# Side-chain swaps in a nanobody against Cx9C motif-containing protein 4

The target is the mitochondrial Cx9C motif-containing protein 4 from Nectriaceae.

Target sequence: MASMKTPKDDAEAKPACLPRACAIQDCLTRNNYNDAKCQTAIKALYECCEVFYERNGDEGTTPCCPKPNLLRLKMQQLREGN

Starting nanobody, numbered sequentially along the chain: QVQLQESGGGLVQAGGSLRLSCAASGYTFSTNNFAWYRQAPGKEREFVAAIFDWGMTLYADSVKGRFTISRDNAKNTVYLQMNSLKPEDTAVYYCAATGIEGGRSRQYWGQGTQVTVSS

The two are predicted to dock like this:
Amino acid sequence: MASMKTPKDDAEAKPACLPRACAIQDCLTRNNYNDAKCQTAIKALYECCEVFYERNGDEGTTPCCPKPNLLRLKMQQLREGN
Amino acid sequence: QVQLQESGGGLVQAGGSLRLSCAASGYTFSTNNFAWYRQAPGKEREFVAAIFDWGMTLYADSVKGRFTISRDNAKNTVYLQMNSLKPEDTAVYYCAATGIEGGRSRQYWGQGTQVTVSS
């Protein structure tokens, strides 16, 4: 959890982006599912998912990522929250 | 606004199984993430399981391998299948939903359902 792997490194994990999903699980365990406290970990997952699709195309899949259209919606929603 | 109603709790012997349901109503079921939490008497509420709107699932270590969270978007319902129950699982179980409305996070909670596991 102290490891600061880049989205590029985590997009190559097996399954892709698993370390970012694990970081969300760790956050939920320590902080309850409080949206503000775990949103940073969730944003980090989406950043990894963007790299994954850049490299593998929109037809790529991993259980850790929403499909490309949903991913774009999630990222738009995060920008609107700021 | 999302409204949540849990059901399926009850008394069960250790080693047994229960399936909890959380019926959701309101505008935004398909875009909400859902979670189960539990609170035993005298303890703080603790995370049990979460399911994201694309189907990713996360679990607390204490229930991993024994509990399974799932969702059925056609029925607007989230489930928690609890197997190999232990007395330590005795708690009120709460369904929670988190979604984004108007650019802001919103969190909703059900009223809870009691699960009691006897030895």

All structures and binding effects described here are inferred by computation rather than measured.

## Round 1: N33D and D53F

Q: How does the starting binder fare with N33D in CDR1 and D53F in CDR2?

A: The pair is expected to help and is carried forward. Binder position 53 trades a salt bridge with target K74 for packing against target P66, L70 and K74, whose hydrocarbon portions plausibly suit a phenyl ring. Binder D33 forms a hydrogen bond to target Y33, which the asparagine only grazes. The credit could belong to either swap.

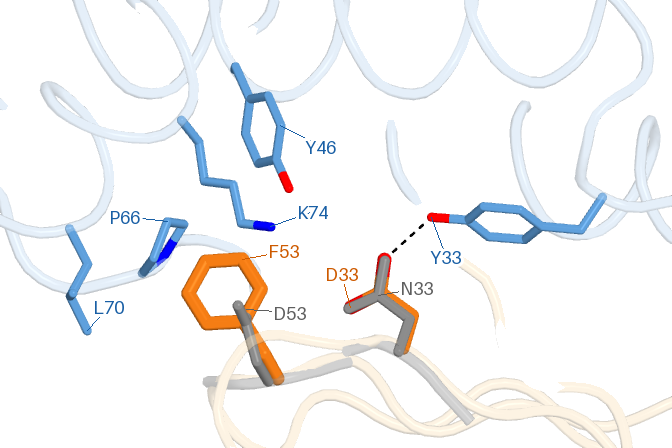
D53F and N33D near target Y33, P66, L70 and K74, with old side chains gray, new ones orange and target residues blue. Throughout, dashed lines are the polar contacts of just the one model drawn; only those that persist from model to model count as bonds in the text.

## Round 2: F52K and F53M

Q: What follows from F52K and F53M in CDR2?

A: The variant comes out far behind in the prediction and is dropped. It loses the rings that rest on target I42 and on target P66, L70 and K74, and it cannot be placed reliably. A charge beside a hydrophobic surface is one possible cause.

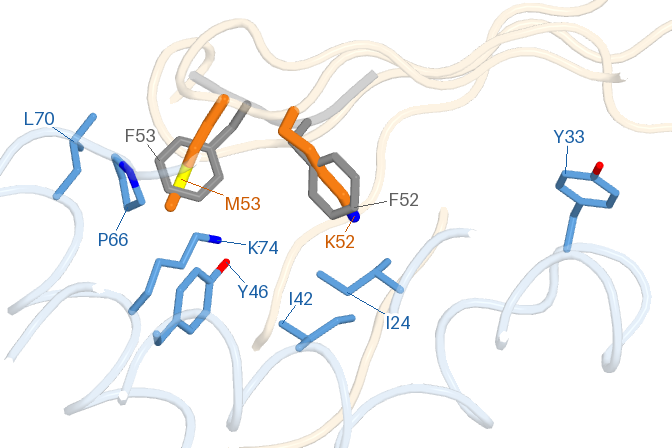
F53M and F52K, with target I24, I42, P66, L70 and K74.

## Round 3: D33Y

Q: What does D33Y do in CDR1?

A: It is computed to be favorable and joins the best design so far. The aspartate's hydrogen bond to target Y33 gives way to tyrosine packing against target I42, suggesting that covering this hydrophobic side chain is worth more. Nearby, binder N32 gains a hydrogen bond to target Y46, and binder S30 a backbone hydrogen bond to target K74.

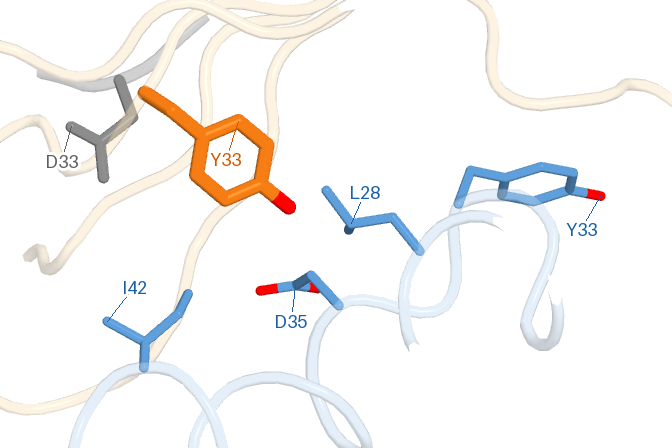
D33Y among target L28, Y33, D35 and I42.

## Round 4: W54P and G103L

Q: How do W54P in CDR2 and G103L in CDR3 affect the design?

A: They are predicted to be very harmful and are not kept. Binder W54 lies against target L45, Y46, C64, C65 and P66 and hydrogen-bonds to the backbone of target P63, while binder G103 merely brushes target G81. The variant has no dependable placement. Proline lacks both the broad ring and the hydrogen-bond donor, making it the likelier cause.

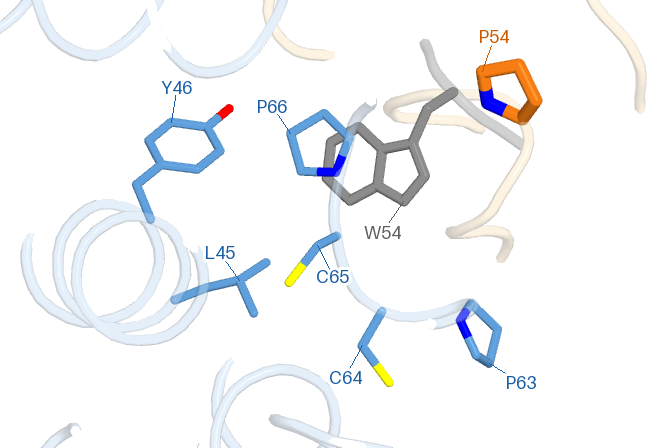
W54P beside target L45, Y46 and P63 through P66.

## Round 5: Y59S

Q: What is the effect of Y59S in CDR2?

A: It is predicted to be harmless but no real gain, so Y59 stays. Both residues hydrogen-bond to target Q25 through the backbone, which probably explains why the ring is dispensable.

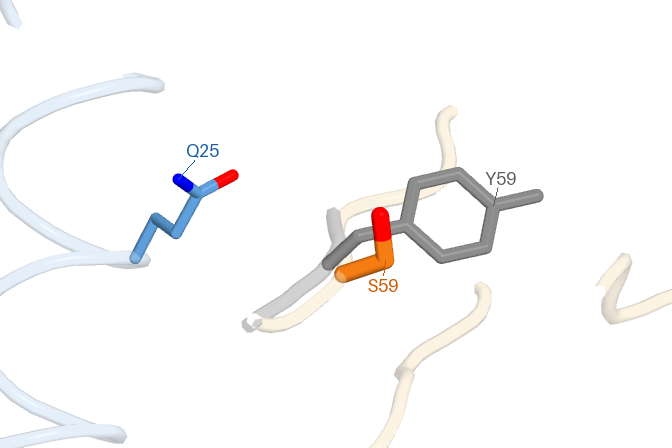
Y59S next to target Q25.

## Round 6: W54Y

Q: Where does W54Y leave the binder?

A: Far behind in the prediction, so tryptophan remains. Tyrosine still meets target L45, C64, C65 and P66, but it loses target Y46, and its hydrogen bond moves from the backbone of target P63 to that of C64. The site seems to need the size and donor geometry of tryptophan's double ring.

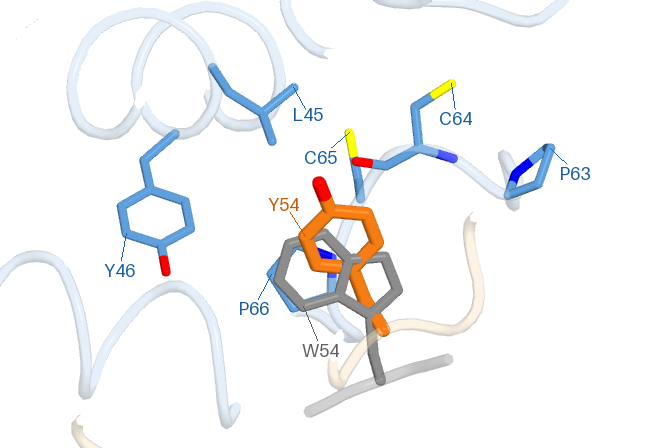
W54Y with target L45, Y46, P63 and C64.

## Round 7: N32D, Y33N and M56F

Q: What happens when N32D and Y33N in CDR1 accompany M56F in CDR2?

A: The set is expected to hurt badly and is discarded. Binder position 32 loses its hydrogen bond to target Y46, and binder N33 hardly reaches target I42. Binder F56 keeps methionine's contacts with target A21 and C64 but exchanges target L45 for P63. Poorer coverage of the hydrophobic helix face may contribute, though no swap is isolated.

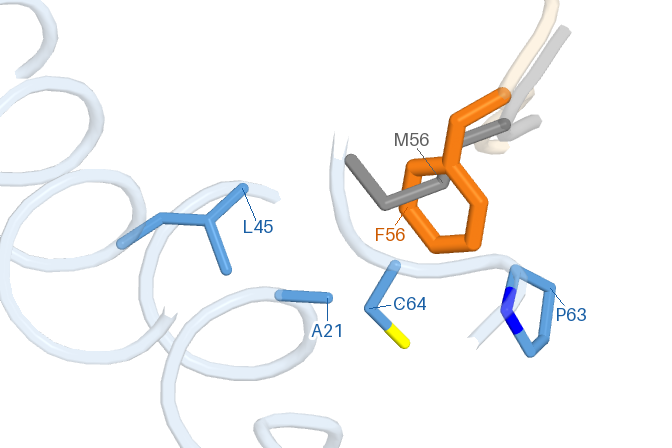
M56F among target A21, L45, P63 and C64.

## Round 8: W54L

Q: How does W54L compare with the best design so far?

A: It is computed to be strongly unfavorable and is set aside. No trustworthy bound arrangement emerges. Leucine is hydrophobic, but its side chain cannot hydrogen-bond to the backbone of target P63 and is probably too small to span target L45, Y46 and C64 through P66.

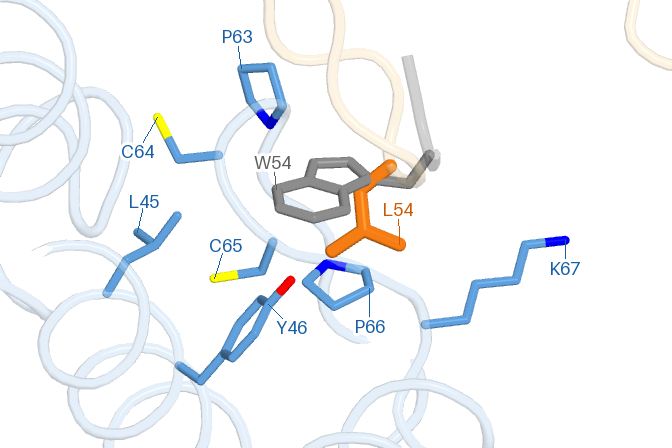
W54L laid onto the earlier design's pose, with target L45, Y46 and P63 through K67.

## Round 9: N32L, S105L and Q107E

Q: What comes of N32L in CDR1 with S105L and Q107E in CDR3?

A: The combination is predicted to be harmful and is not adopted. Binder L32 gives up the hydrogen bond to target Y46 and leans on target K74. Binder L105 gives up the one to target D35 and sits against target A36 and Q39. Binder E107 bonds to the backbone of target D35 but brings like charges together, so repulsion may add to the cost of the lost bonds.

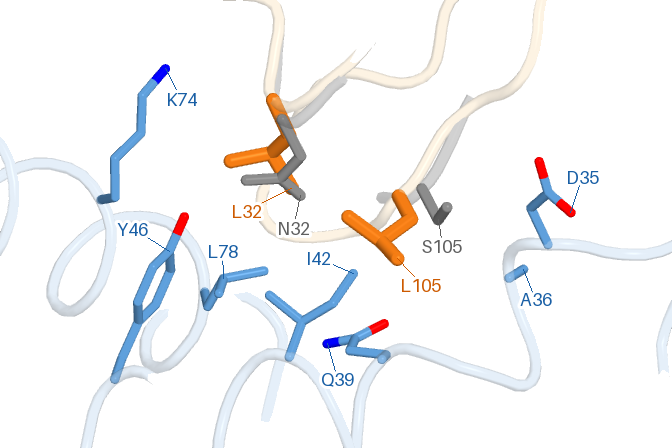
S105L and N32L, with target D35, A36, Q39, Y46 and K74.

## Round 10: S30I and L58D

Q: How does the binder respond to S30I in CDR1 and L58D in CDR2?

A: It falls far behind in the prediction, and neither swap is kept. Binder S30 makes a backbone hydrogen bond to target K74, and binder L58 covers target A21, I24 and Q25. The variant's placement is uncertain, but an aspartate would probably be costly to bury against that largely nonpolar patch.

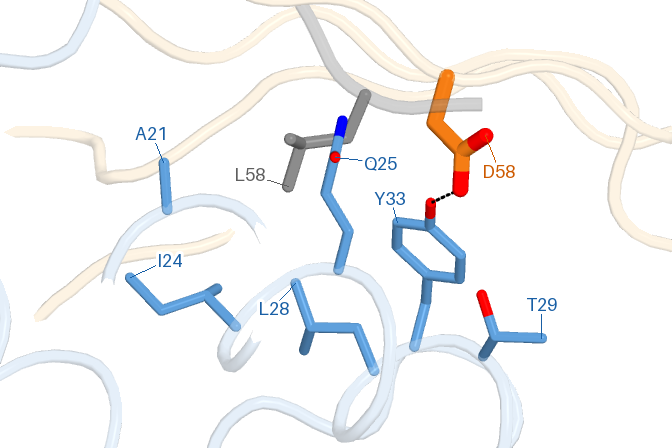
L58D near target A21, I24, Q25 and L28.

## Round 11: Y33D, F53D and Q107R

Q: What do the binder swaps Y33D, F53D and Q107R do together?

A: They are expected to hurt greatly and are dropped. Binder D33 hydrogen-bonds to target Y33 and binder D53 forms a salt bridge with target K74, while binder R107, like the glutamine, only skims the region around target D35. These polar links apparently cannot replace ring packing against target I42, P66 and L70.

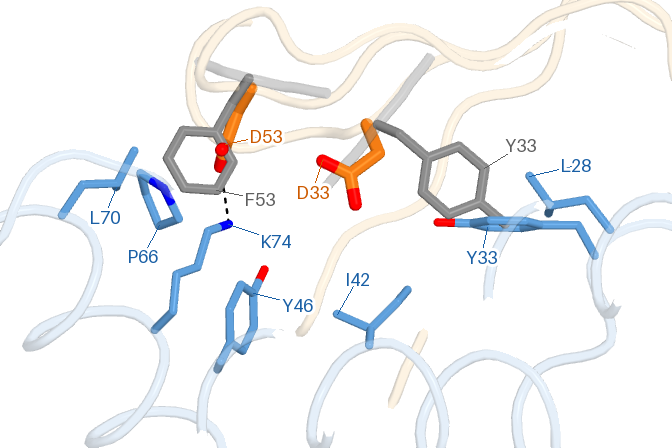
F53D and Y33D, with target Y33, I42, P66, L70 and K74.

## Round 12: Y33F, F52W and Y59V

Q: How do Y33F in CDR1 and F52W and Y59V in CDR2 fare?

A: They are computed to be highly unfavorable, leaving the best design so far unchanged. Binder F33 touches target L28 as well as I42, and binder W52 touches target I42 as well as I24. However, binder V59 loses the backbone hydrogen bond to target Q25, and binder M56 and L58 lose target L45 and I24, respectively. The altered rings may disturb how their neighbors sit.

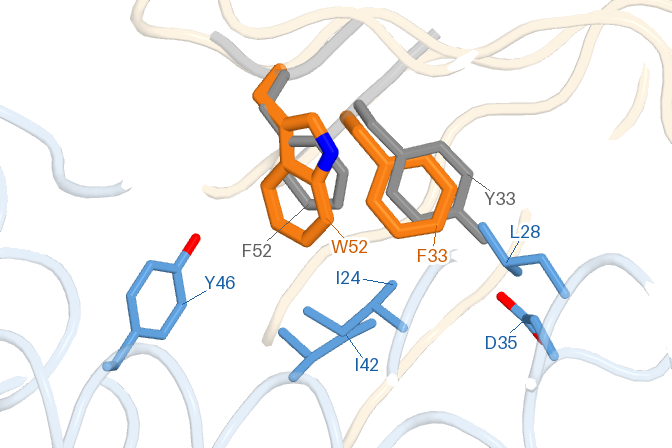
Y33F and F52W among target I24, L28, D35 and I42.

## Round 13: N32L, Y33D and S105L

Q: What results from N32L and Y33D in CDR1 plus S105L in CDR3?

A: The variant comes out behind in the prediction and goes no further. Binder positions 32 and 33 let go of target Y46 and I42 without finding stable partners. Binder L105 keeps target Q39 but lacks serine's hydrogen bond to target D35. Given round 3, removing the tyrosine probably accounts for some of the loss.

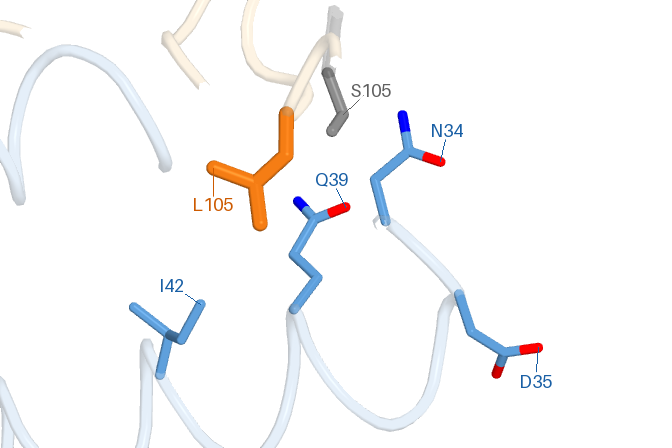
S105L beside target N34, D35, Q39 and I42.

## Round 14: G99S, G103R and S105L

Q: What happens with G99S, G103R and S105L, all in CDR3?

A: The trio is predicted to be helpful and enters the best design so far. Where glycine only brushes target G81, binder R103 lies along target L78, R79 and E80, plausibly helped by its long reach. Binder L105 loses serine's bond to target D35, but both R103 and L105 make backbone hydrogen bonds to target Q39, and binder Y37 and T98 now bond to target D35. Binder position 99 has no lasting contact before or after. The gain belongs to the set as a whole.

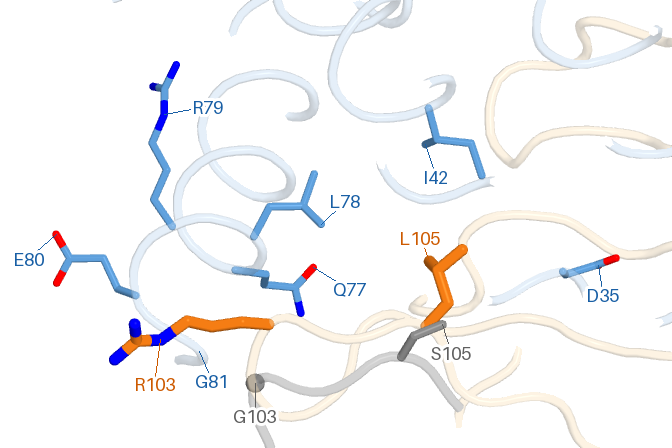
G103R and S105L, with the old binder laid onto the new pose, near target D35, I42 and Q77 through G81.

## Round 15: Y33N, F34M and R103G

Q: Where do Y33N and F34M in CDR1 and R103G in CDR3 take the design?

A: They are expected to hurt severely and are not retained. Binder Y33 by now rests against target D35 and I42 and hydrogen-bonds to D35, whereas asparagine bonds to target Y33 instead. Binder G103 keeps the backbone bond to target Q39 but has no side chain to cover target L78 through E80. Binder position 34 makes no stable target contact either way, so lost packing at the other two positions is a likely explanation.

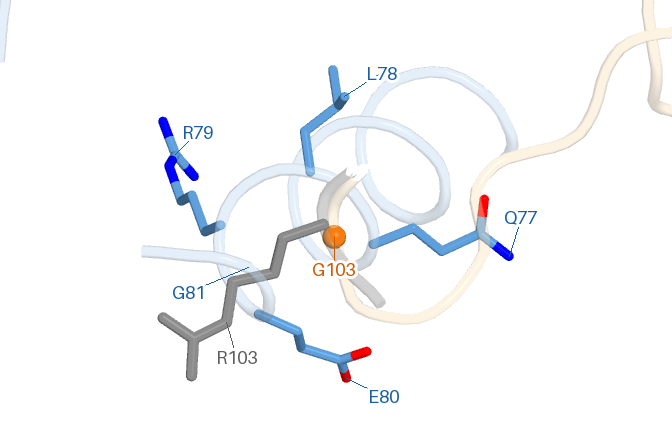
R103G alongside target Q77 through G81.

## Round 16: F53D

Q: What does the binder swap F53D do alone?

A: It is computed to be unfavorable, and F53 stays. Aspartate makes the salt bridge with target K74 at the expense of packing against target P66, L70 and K74. An exposed charge pair competes with water, which may be why covering this patch with a ring does better.

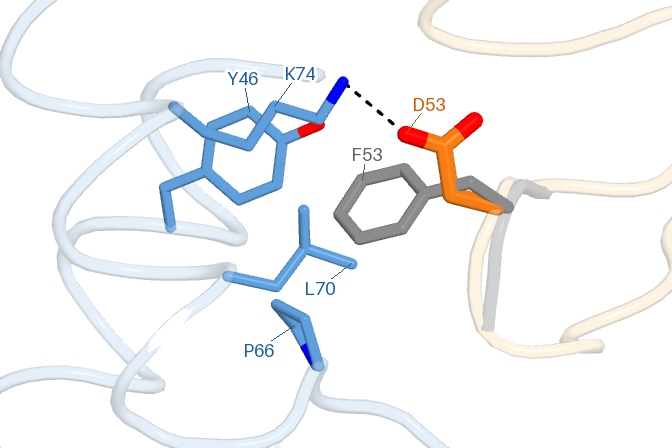
F53D with target Y46, P66, L70 and K74.

## Round 17: Y33H

Q: How does Y33H in CDR1 turn out?

A: It lands far behind in the prediction, so tyrosine is kept. Histidine holds no persistent contact, losing the packing against target D35 and I42 and the hydrogen bond to D35. Its smaller, more polar ring seems unable to bridge the two.

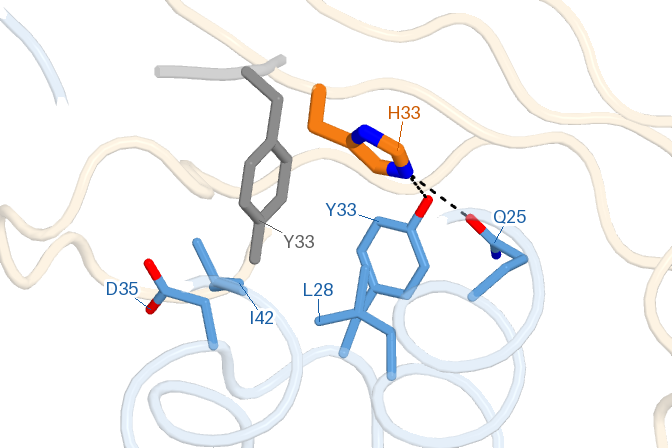
Y33H near target L28, Y33, D35 and I42.

## The final design

The best design overall comes from round 14. It differs from the start by N33Y, D53F, G99S, G103R and S105L, comes out far ahead of it in the prediction, and has a confidently modelled interface.

Final sequence: QVQLQESGGGLVQAGGSLRLSCAASGYTFSTNYFAWYRQAPGKEREFVAAIFFWGMTLYADSVKGRFTISRDNAKNTVYLQMNSLKPEDTAVYYCAATSIEGRRLRQYWGQGTQVTVSS

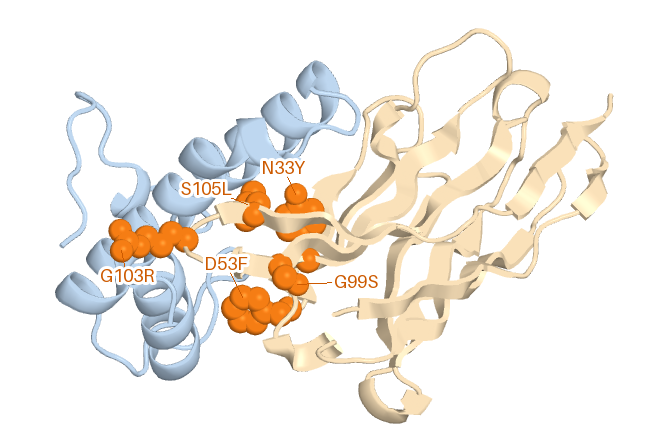
The whole final complex, with the target pale blue, the binder pale orange and side chains that differ from the start as orange spheres.

## What this target wants from a binder

The predictions favor an aromatic core, and single swaps support three binder positions. W54 spans target L45, Y46 and C64 through P66 while bonding to the backbone of target P63. Binder Y33 covers target I42 and bonds to target D35. Binder F53 suits target P66, L70 and K74 better than a salt-bridging aspartate does.

Evidence for the surrounding positions comes from grouped swaps and is less certain. The favored design keeps hydrophobic binder F52, M56 and L58 against the target helix bearing A21 and I24, and polar binder N32 toward target Y46. In CDR3, the predictions prefer S99, R103 and L105 as a set, reaching target Q39 and L78 through E80. Binder position 59 works through its backbone and tolerates serine.

The predictions argue against smaller residues at binder positions 33 and 54, even aromatic ones, and against aspartate at 53. More tentatively, they discourage lysine at binder position 52, aspartate at 58 and an acidic side chain beside target D35.